# Reshaping a nanobody against a DUF3788 protein

The target is a DUF3788 domain-containing protein from Bacillota.

Target sequence: MENIKREELEKLVEIDKVNTFYNIVNEITKLYDMEQVWNNGGKKWTYEYKFRKSGKTLCAFYFKDNTLGFMIIFGKDERSKLEEIRNELSSDVLETYDNAQTYHDGKWVMFDITDNSILEDLKKLLLIKRKPNRK

Starting nanobody: QVQLVESGGGLVQAGGSLRLSCAASGIISSIYEMGWYRQAPGKERELVAGIYASDGKQYYADSVKGRFTISRDNAKNTVYLQMNSLKPEDTAVYYCAAIESGPVRDAYWGQGTQVTVSS

Backbone model:
Amino acid sequence: MENIKREELEKLVEIDKVNTFYNIVNEITKLYDMEQVWNNGGKKWTYEYKFRKSGKTLCAFYFKDNTLGFMIIFGKDERSKLEEIRNELSSDVLETYDNAQTYHDGKWVMFDITDNSILEDLKKLLLIKRKPNRK
Amino acid sequence: QVQLVESGGGLVQAGGSLRLSCAASGIISSIYEMGWYRQAPGKERELVAGIYASDGKQYYADSVKGRFTISRDNAKNTVYLQMNSLKPEDTAVYYCAAIESGPVRDAYWGQGTQVTVSS
């Protein structure tokens, strides 16, 4: 899928969420040199924006009407690492994590993104999955 | 949407057997896999067994391998869990799940059926 322009995103979500999306993408890009790809969001979402390298996904953003989501999938070893840093994470982040279901292929955790308030926690979670490969 | 109706739970002696059923109805064309999960008091809901819609490949939690068998009746959109050599540790509420295909996990859950294994 070709790059989705800001104007298309603004048709789905408030401008503050679009600004938050670009800010978080920029922050992740400063830490991770990865492929960034727009995809069709499937049946229930409009767009997916995925960070991946060598076929492995770090995280993804999802857009639909009035909603911006941020997905991280935690495997067994990654869930164990999260327990080691649990006391460093905010209660809201932990509530979302703890309520997510673990499936055969991992724990699929979707965060509802409304502003930048959980950005630092998101960076801690990404570090569990992969060490930064920029600077 | 998808509705799931579980049946077959009950009280059984250790070493015994039970067969759980889960009938799926509604808009099921997007279901990627169906499976059984269980939750004992004070514990997280955990995977027990699942089966893929496309090729029927099965998967099991290590704790039930060799004792439990999942199967599917394609004509009825029903999955079964045959539970043999039951242990008190298997005591839990068993939930059927139908997991929708797509870029995110979205699951439909049944109400659960109690399985109690007495020693």

All structures here are computed, so every effect on binding is a prediction rather than a measurement.

## CDR3 beside the target's lysine loop

The first variant makes the change G102D in the nanobody's CDR3 (numbering is sequential along each chain), where the glycine has no lasting contact with the target. The change is predicted to be advantageous, and this becomes the working design. D102 hydrogen-bonds to the backbone of target K43, and its negative charge probably suits a loop carrying both K43 and K44.

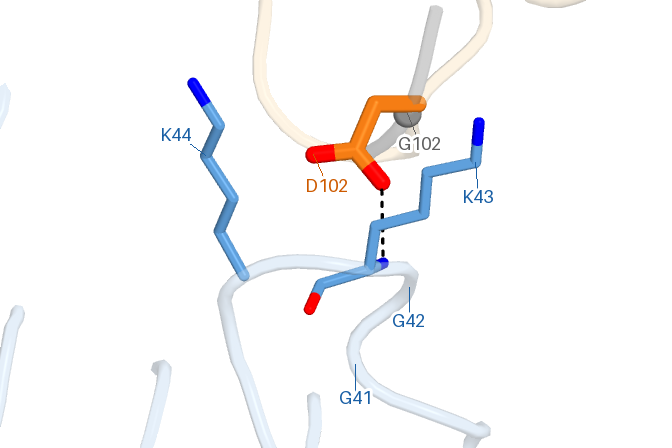
G102D beside target G41, G42, K43 and K44, with the old side chain gray, the new one orange and target residues blue. These views use one predicted model apiece and draw its polar contacts as dashes; the text counts only contacts that most of the models share.

## Around target H104 and K44

Next come S30H in CDR1 and Y59K in CDR2. The serine hydrogen-bonds to target K43, and the tyrosine rests against target H104. By the model, this variant is less likely to bind, and it is dropped. H30 only grazes the target lysine, K59 still meets the histidine, and framework Y37 loses target Q101. Either the missing hydrogen bond or the missing aromatic ring could be responsible.

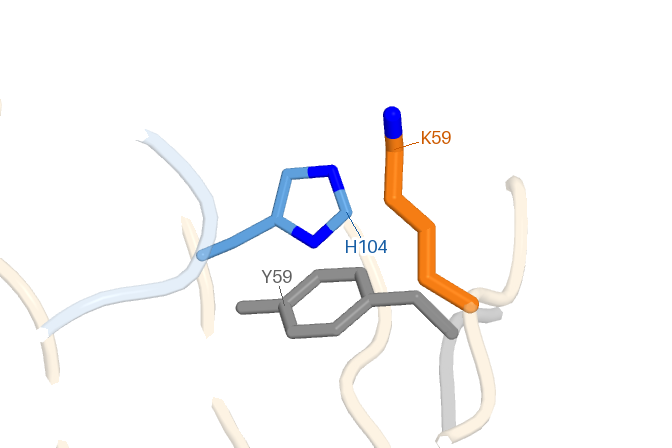
Y59K beside target H104.

Y52K in CDR2 and Y108R in CDR3 replace a tyrosine that hydrogen-bonds to target H104 and another that brushes target K44. Predicted binding is about the same, so the working design stands. Neither new side chain finds a steady partner, which suggests that the old contacts contribute little.

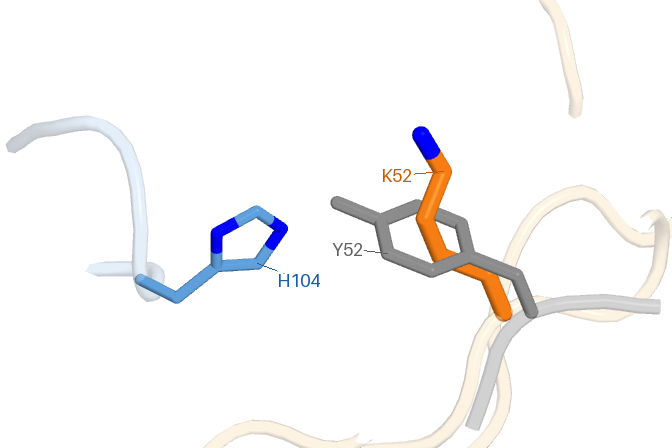
Y52K near target H104.

Y108W alone puts a larger ring in place of the tyrosine that skims target K44. It is predicted to be tolerated, without benefit, and is not kept. The tryptophan makes no persistent contact, as one might expect at the edge of an interface.

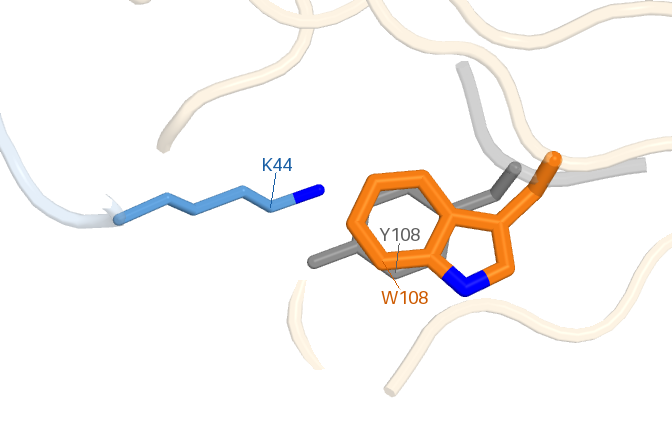
Y108W near target K44.

## The surface around target Y103 and H104

Two CDR3 changes follow, S101R and A107P. The serine has no regular partner, while the alanine lies against target Y103. Together they are predicted to strengthen binding, and both enter the working design. P107 keeps the tyrosine contact, and R101 has no steady partner either. Nanobody D106 gains a backbone hydrogen bond with target K44, while nanobody E33 loses its bond to target H104. Proline may steady the loop in a useful shape, though this variant cannot apportion the credit.

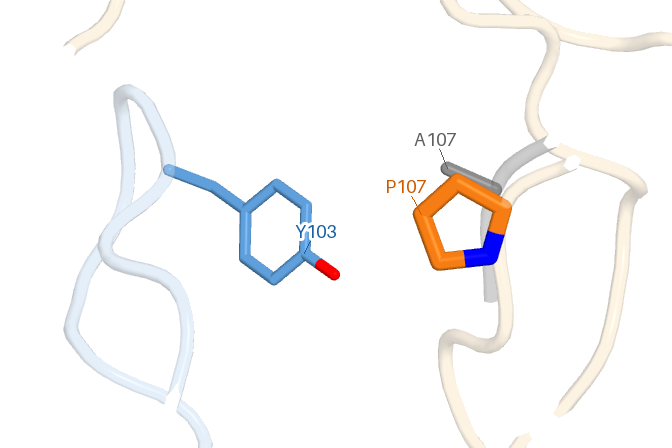
A107P beside target Y103.

E33S shortens a CDR1 glutamate that now only grazes target H104, and I99L alters a CDR3 side chain resting on target Y103. The model finds binding about as likely as before, and neither is adopted. Both new residues make much the same contacts as the old ones. A salt bridge appears between nanobody D62 and target K76, and a backbone hydrogen bond to target Y62 is gained as the one to target K44 goes, so the differences may cancel.

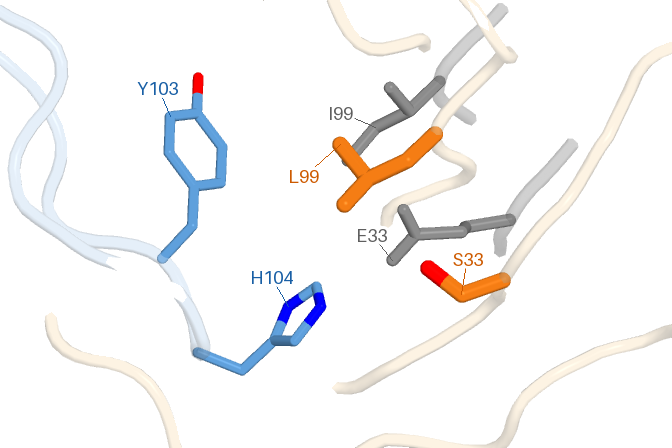
I99L and E33S with target Y103 and H104.

V104I and P107S both fall in CDR3. The valine sits in a hydrophobic patch of target W45, Y62, M71 and M110, and the proline lies on target Y103. The pair is predicted to be damaging and is set aside. I104 additionally reaches target W108, and S107 hydrogen-bonds to target Y103, but neighboring contacts shift and nanobody D106 loses its backbone bond with target K44. Serine may loosen the loop, or isoleucine may crowd the patch.

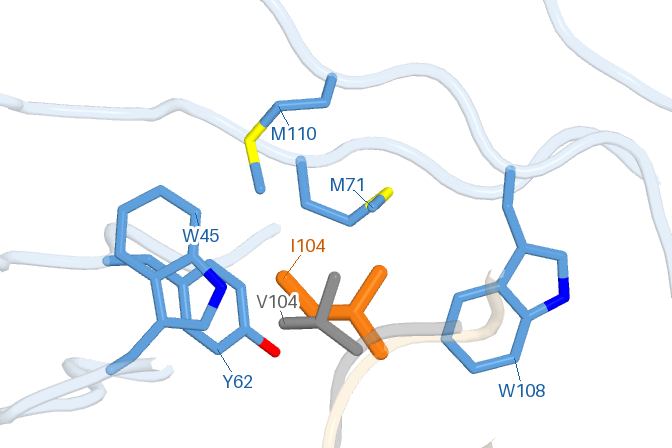
V104I among target W45, Y62, M71, W108 and M110.

In CDR2, Y59V changes only the tyrosine that leans on target H104. Predicted binding weakens, so Y59 stays. Valine still touches the histidine, and nanobody E33 and Y52 even gain contacts with it, so the contacts alone do not explain the result. A broad aromatic face may suit the histidine ring better, which would also fit the earlier lysine variant.

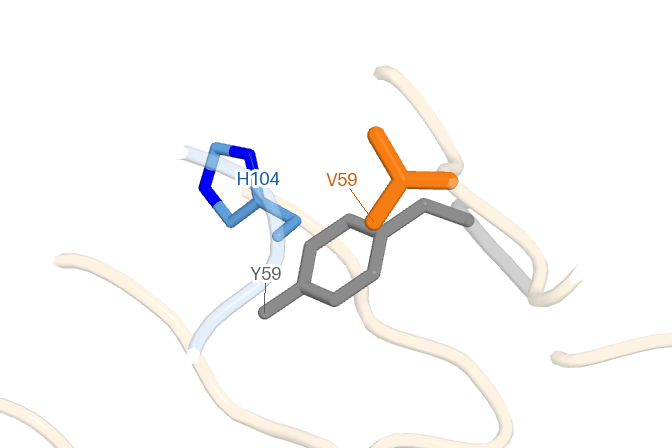
Y59V beside target H104.

I99L now comes by itself, replacing the CDR3 isoleucine that lies on target Y103. The prediction is essentially unchanged, and I99 is retained. Leucine touches the tyrosine more lightly, so the exact branching of this side chain seems to matter little.

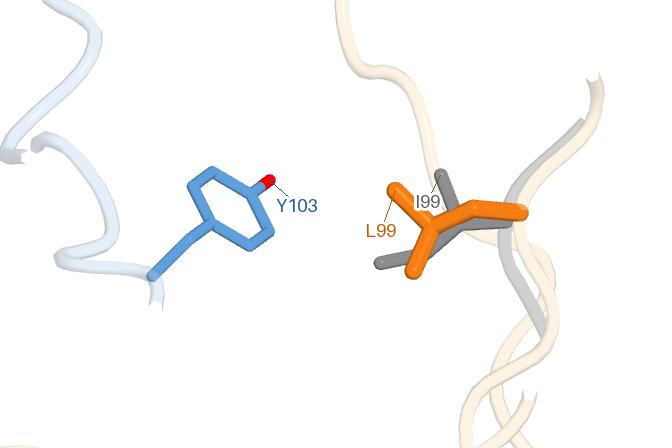
I99L beside target Y103.

## The CDR3 loop over target Y103 and W108

The next variant combines Y52F in CDR2 with P103G and R105P in CDR3. Y52 hydrogen-bonds to target H104, and P103 lies against target G41 and G42. R105 stretches over target Y103 and W108 and forms a salt bridge with target D105. This combination is more likely to bind, by the model, and all three changes are carried forward.

F52 rests against the histidine, G103 just reaches target W108, and P105 keeps both aromatic contacts. Nanobody R101 takes over the salt bridge to target D105, while nanobody V104 trades target W45 and M110 for W108. Moving the proline along the loop probably reseats CDR3, although no single change can be credited.

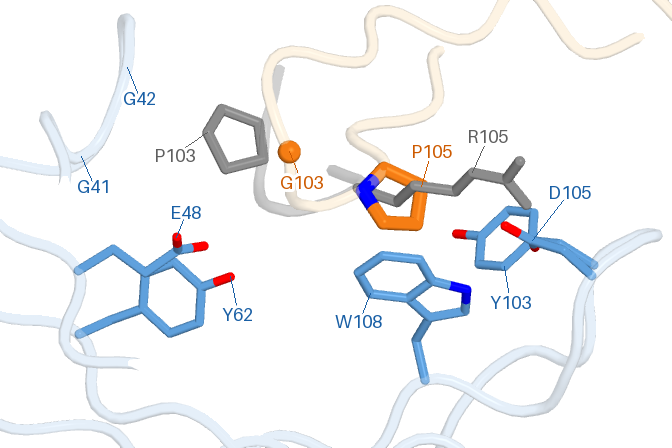
R105P and P103G with target G41, G42, E48, Y62, Y103, D105 and W108.

I99L, G103P and P105R then alter CDR3 together. Beforehand, the isoleucine contacts target Y103, the glycine skims target W108, and the proline lies against both. The set is predicted to be tolerated but no better, leaving the working design as it is. L99 keeps its contact and the earlier arrangement returns: P103 meets target G41 and G42, R105 replaces R101 as the partner of target D105, and V104 regains target W45 and M110. The loop appears to have two comparable ways of sitting here.

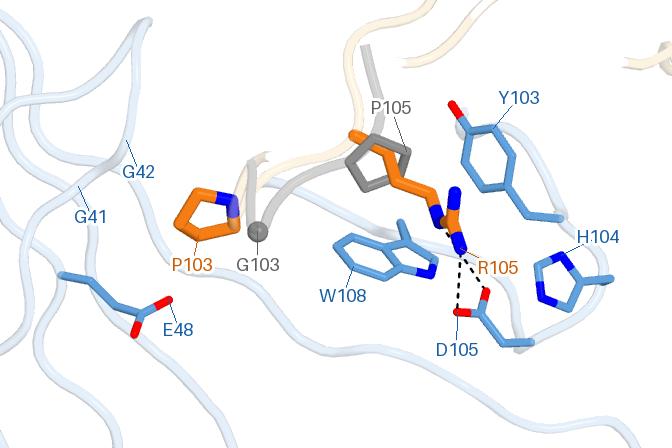
P105R and G103P with target G41, G42, E48, Y103, H104, D105 and W108.

F52I and Y59F change the two CDR2 rings against target H104, and the accompanying P107L replaces a CDR3 proline that now only brushes target Y103. The model expects weaker binding, and the variant is discarded. I52 scarcely reaches the histidine, whereas F59 stays against it. L107 contacts target Q101 and Y103, while framework Y37 loses its packing and framework R45 its backbone hydrogen bond with that glutamine. The salt bridge from nanobody E44 to target K107 also goes, though other contacts form. Leucine may be displacing the framework, but the CDR2 changes could contribute too.

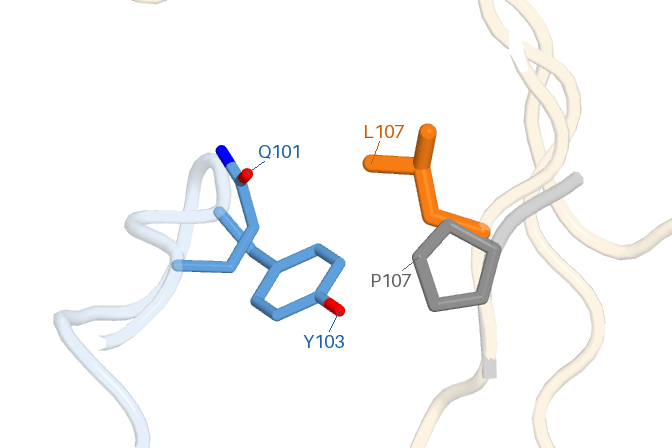
P107L beside target Q101 and Y103.

Another variant brings together E33S, I99L and P105R. In the working design, E33 hydrogen-bonds to target H104, I99 touches target Y103, and P105 lies across target Y103 and W108. By the model, it is far less likely to bind, and it is not kept. The nanobody cannot be placed reliably on the target, so there are no new contacts to interpret. Since E33S and I99L were tolerated together in an earlier design, suspicion falls on removing P105 while position 103 is glycine.

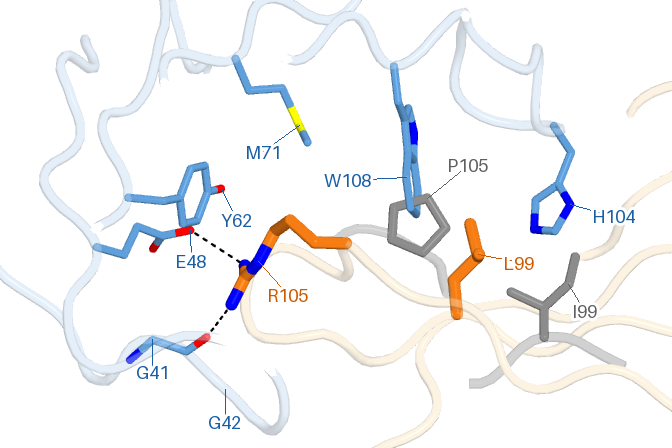
P105R and I99L with target G41, G42, E48, Y62, M71, H104 and W108.

P105R alone exchanges the proline on target Y103 and W108 for the original arginine. This is predicted to weaken binding greatly, so the proline remains. The contacts offer little explanation: R105 touches both rings, makes a backbone hydrogen bond with target Y103, and takes the salt bridge to target D105 from nanobody R101. Arginine was acceptable here alongside P103, so a plausible reading is that the loop becomes too flexible with proline at neither 103 nor 105.

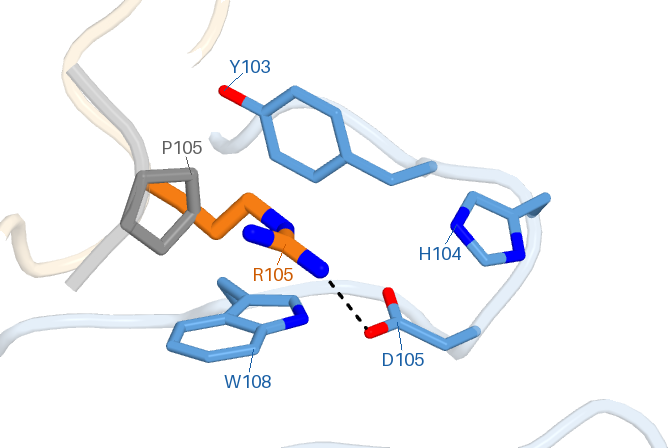
P105R with target Y103, H104, D105 and W108.

P107F introduces an aromatic ring where the CDR3 proline lightly touches target Y103. The change is predicted to be severely damaging and is left out. F107 presses against target Q101 and Y103, and nanobody E33 and R101 also gain contacts with that tyrosine. However, framework R45 loses a hydrogen bond to target Q101, and nanobody F52 leaves target H104. As with leucine, bulk here seems to disturb neighboring contacts, and the loss of proline's rigidity may add to the cost.

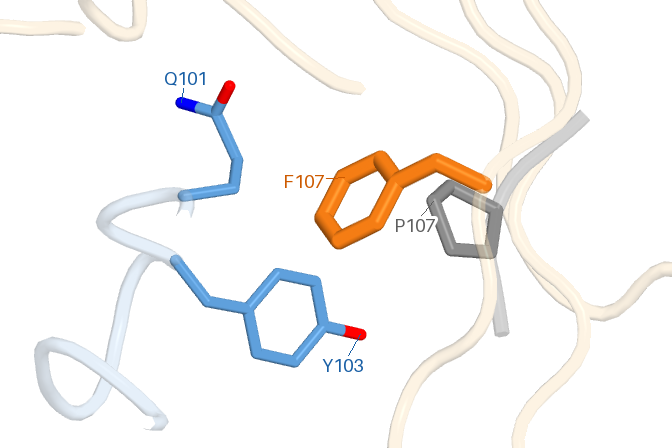
P107F beside target Q101 and Y103.

P105H puts histidine in place of the proline spanning target Y103 and W108. Predicted binding falls sharply, and the working design is unchanged. H105 keeps both ring contacts and adds a hydrogen bond to target D105, so lost contacts are not the explanation. As with arginine, the likelier cause is that a loop containing G103 needs the backbone restraint of P105.

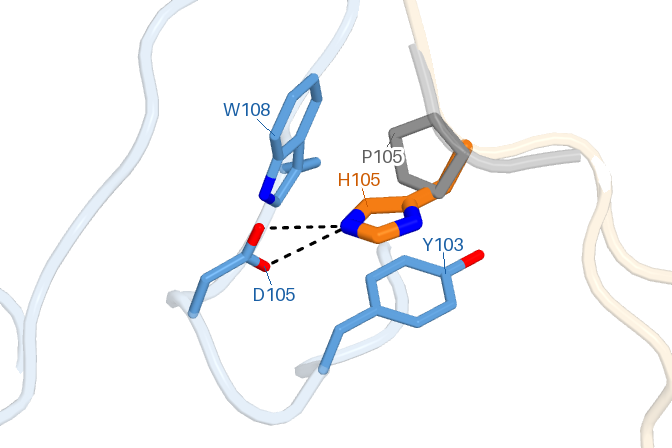
P105H with target Y103, D105 and W108.

## The interface as a whole

The best design carries Y52F, S101R, G102D, P103G, R105P and A107P. By the model, it is far more likely to bind than the starting nanobody, and its interface is predicted with confidence.

Final nanobody: QVQLVESGGGLVQAGGSLRLSCAASGIISSIYEMGWYRQAPGKERELVAGIFASDGKQYYADSVKGRFTISRDNAKNTVYLQMNSLKPEDTAVYYCAAIERDGVPDPYWGQGTQVTVSS

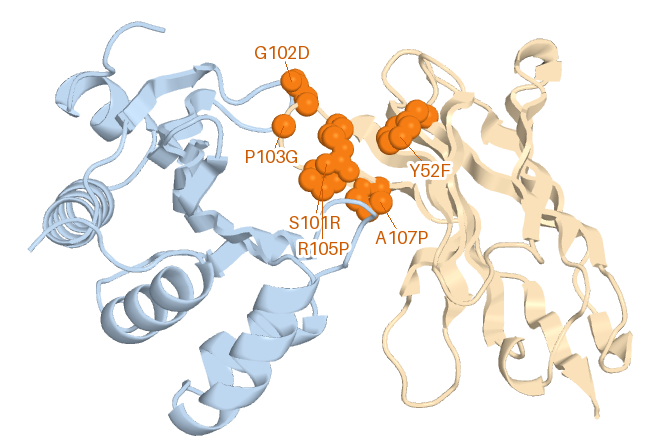
The whole final complex, with the target pale blue, the nanobody pale orange and side chains that differ from the start as orange spheres.

The predictions favor a CDR3 that lays compact hydrophobic side chains on the target's aromatic surface: isoleucine or leucine at 99 against target Y103, V104 against target Y62, M71 and W108, and P105 across target Y103 and W108. Complementary charges surround them. Nanobody E100, D102 and D106 face the target's K43 and K44 loop, and nanobody R101 pairs with target D105.

Outside CDR3, the favored design surrounds target H104 with E33, L47, F52 and Y59, with a clearer preference for an aromatic ring at 59 than at 52. Framework Y37, R45 and W109 hold target Q101, while nanobody position 108 appears permissive.

The predictions argue against shrinking nanobody Y59 to valine, placing a bulky residue at 107, where proline is favored, or leaving both 103 and 105 without a proline. Extra contacts repeatedly fail to improve predicted binding, so preserving the shape of CDR3 appears to matter more than adding to its contacts.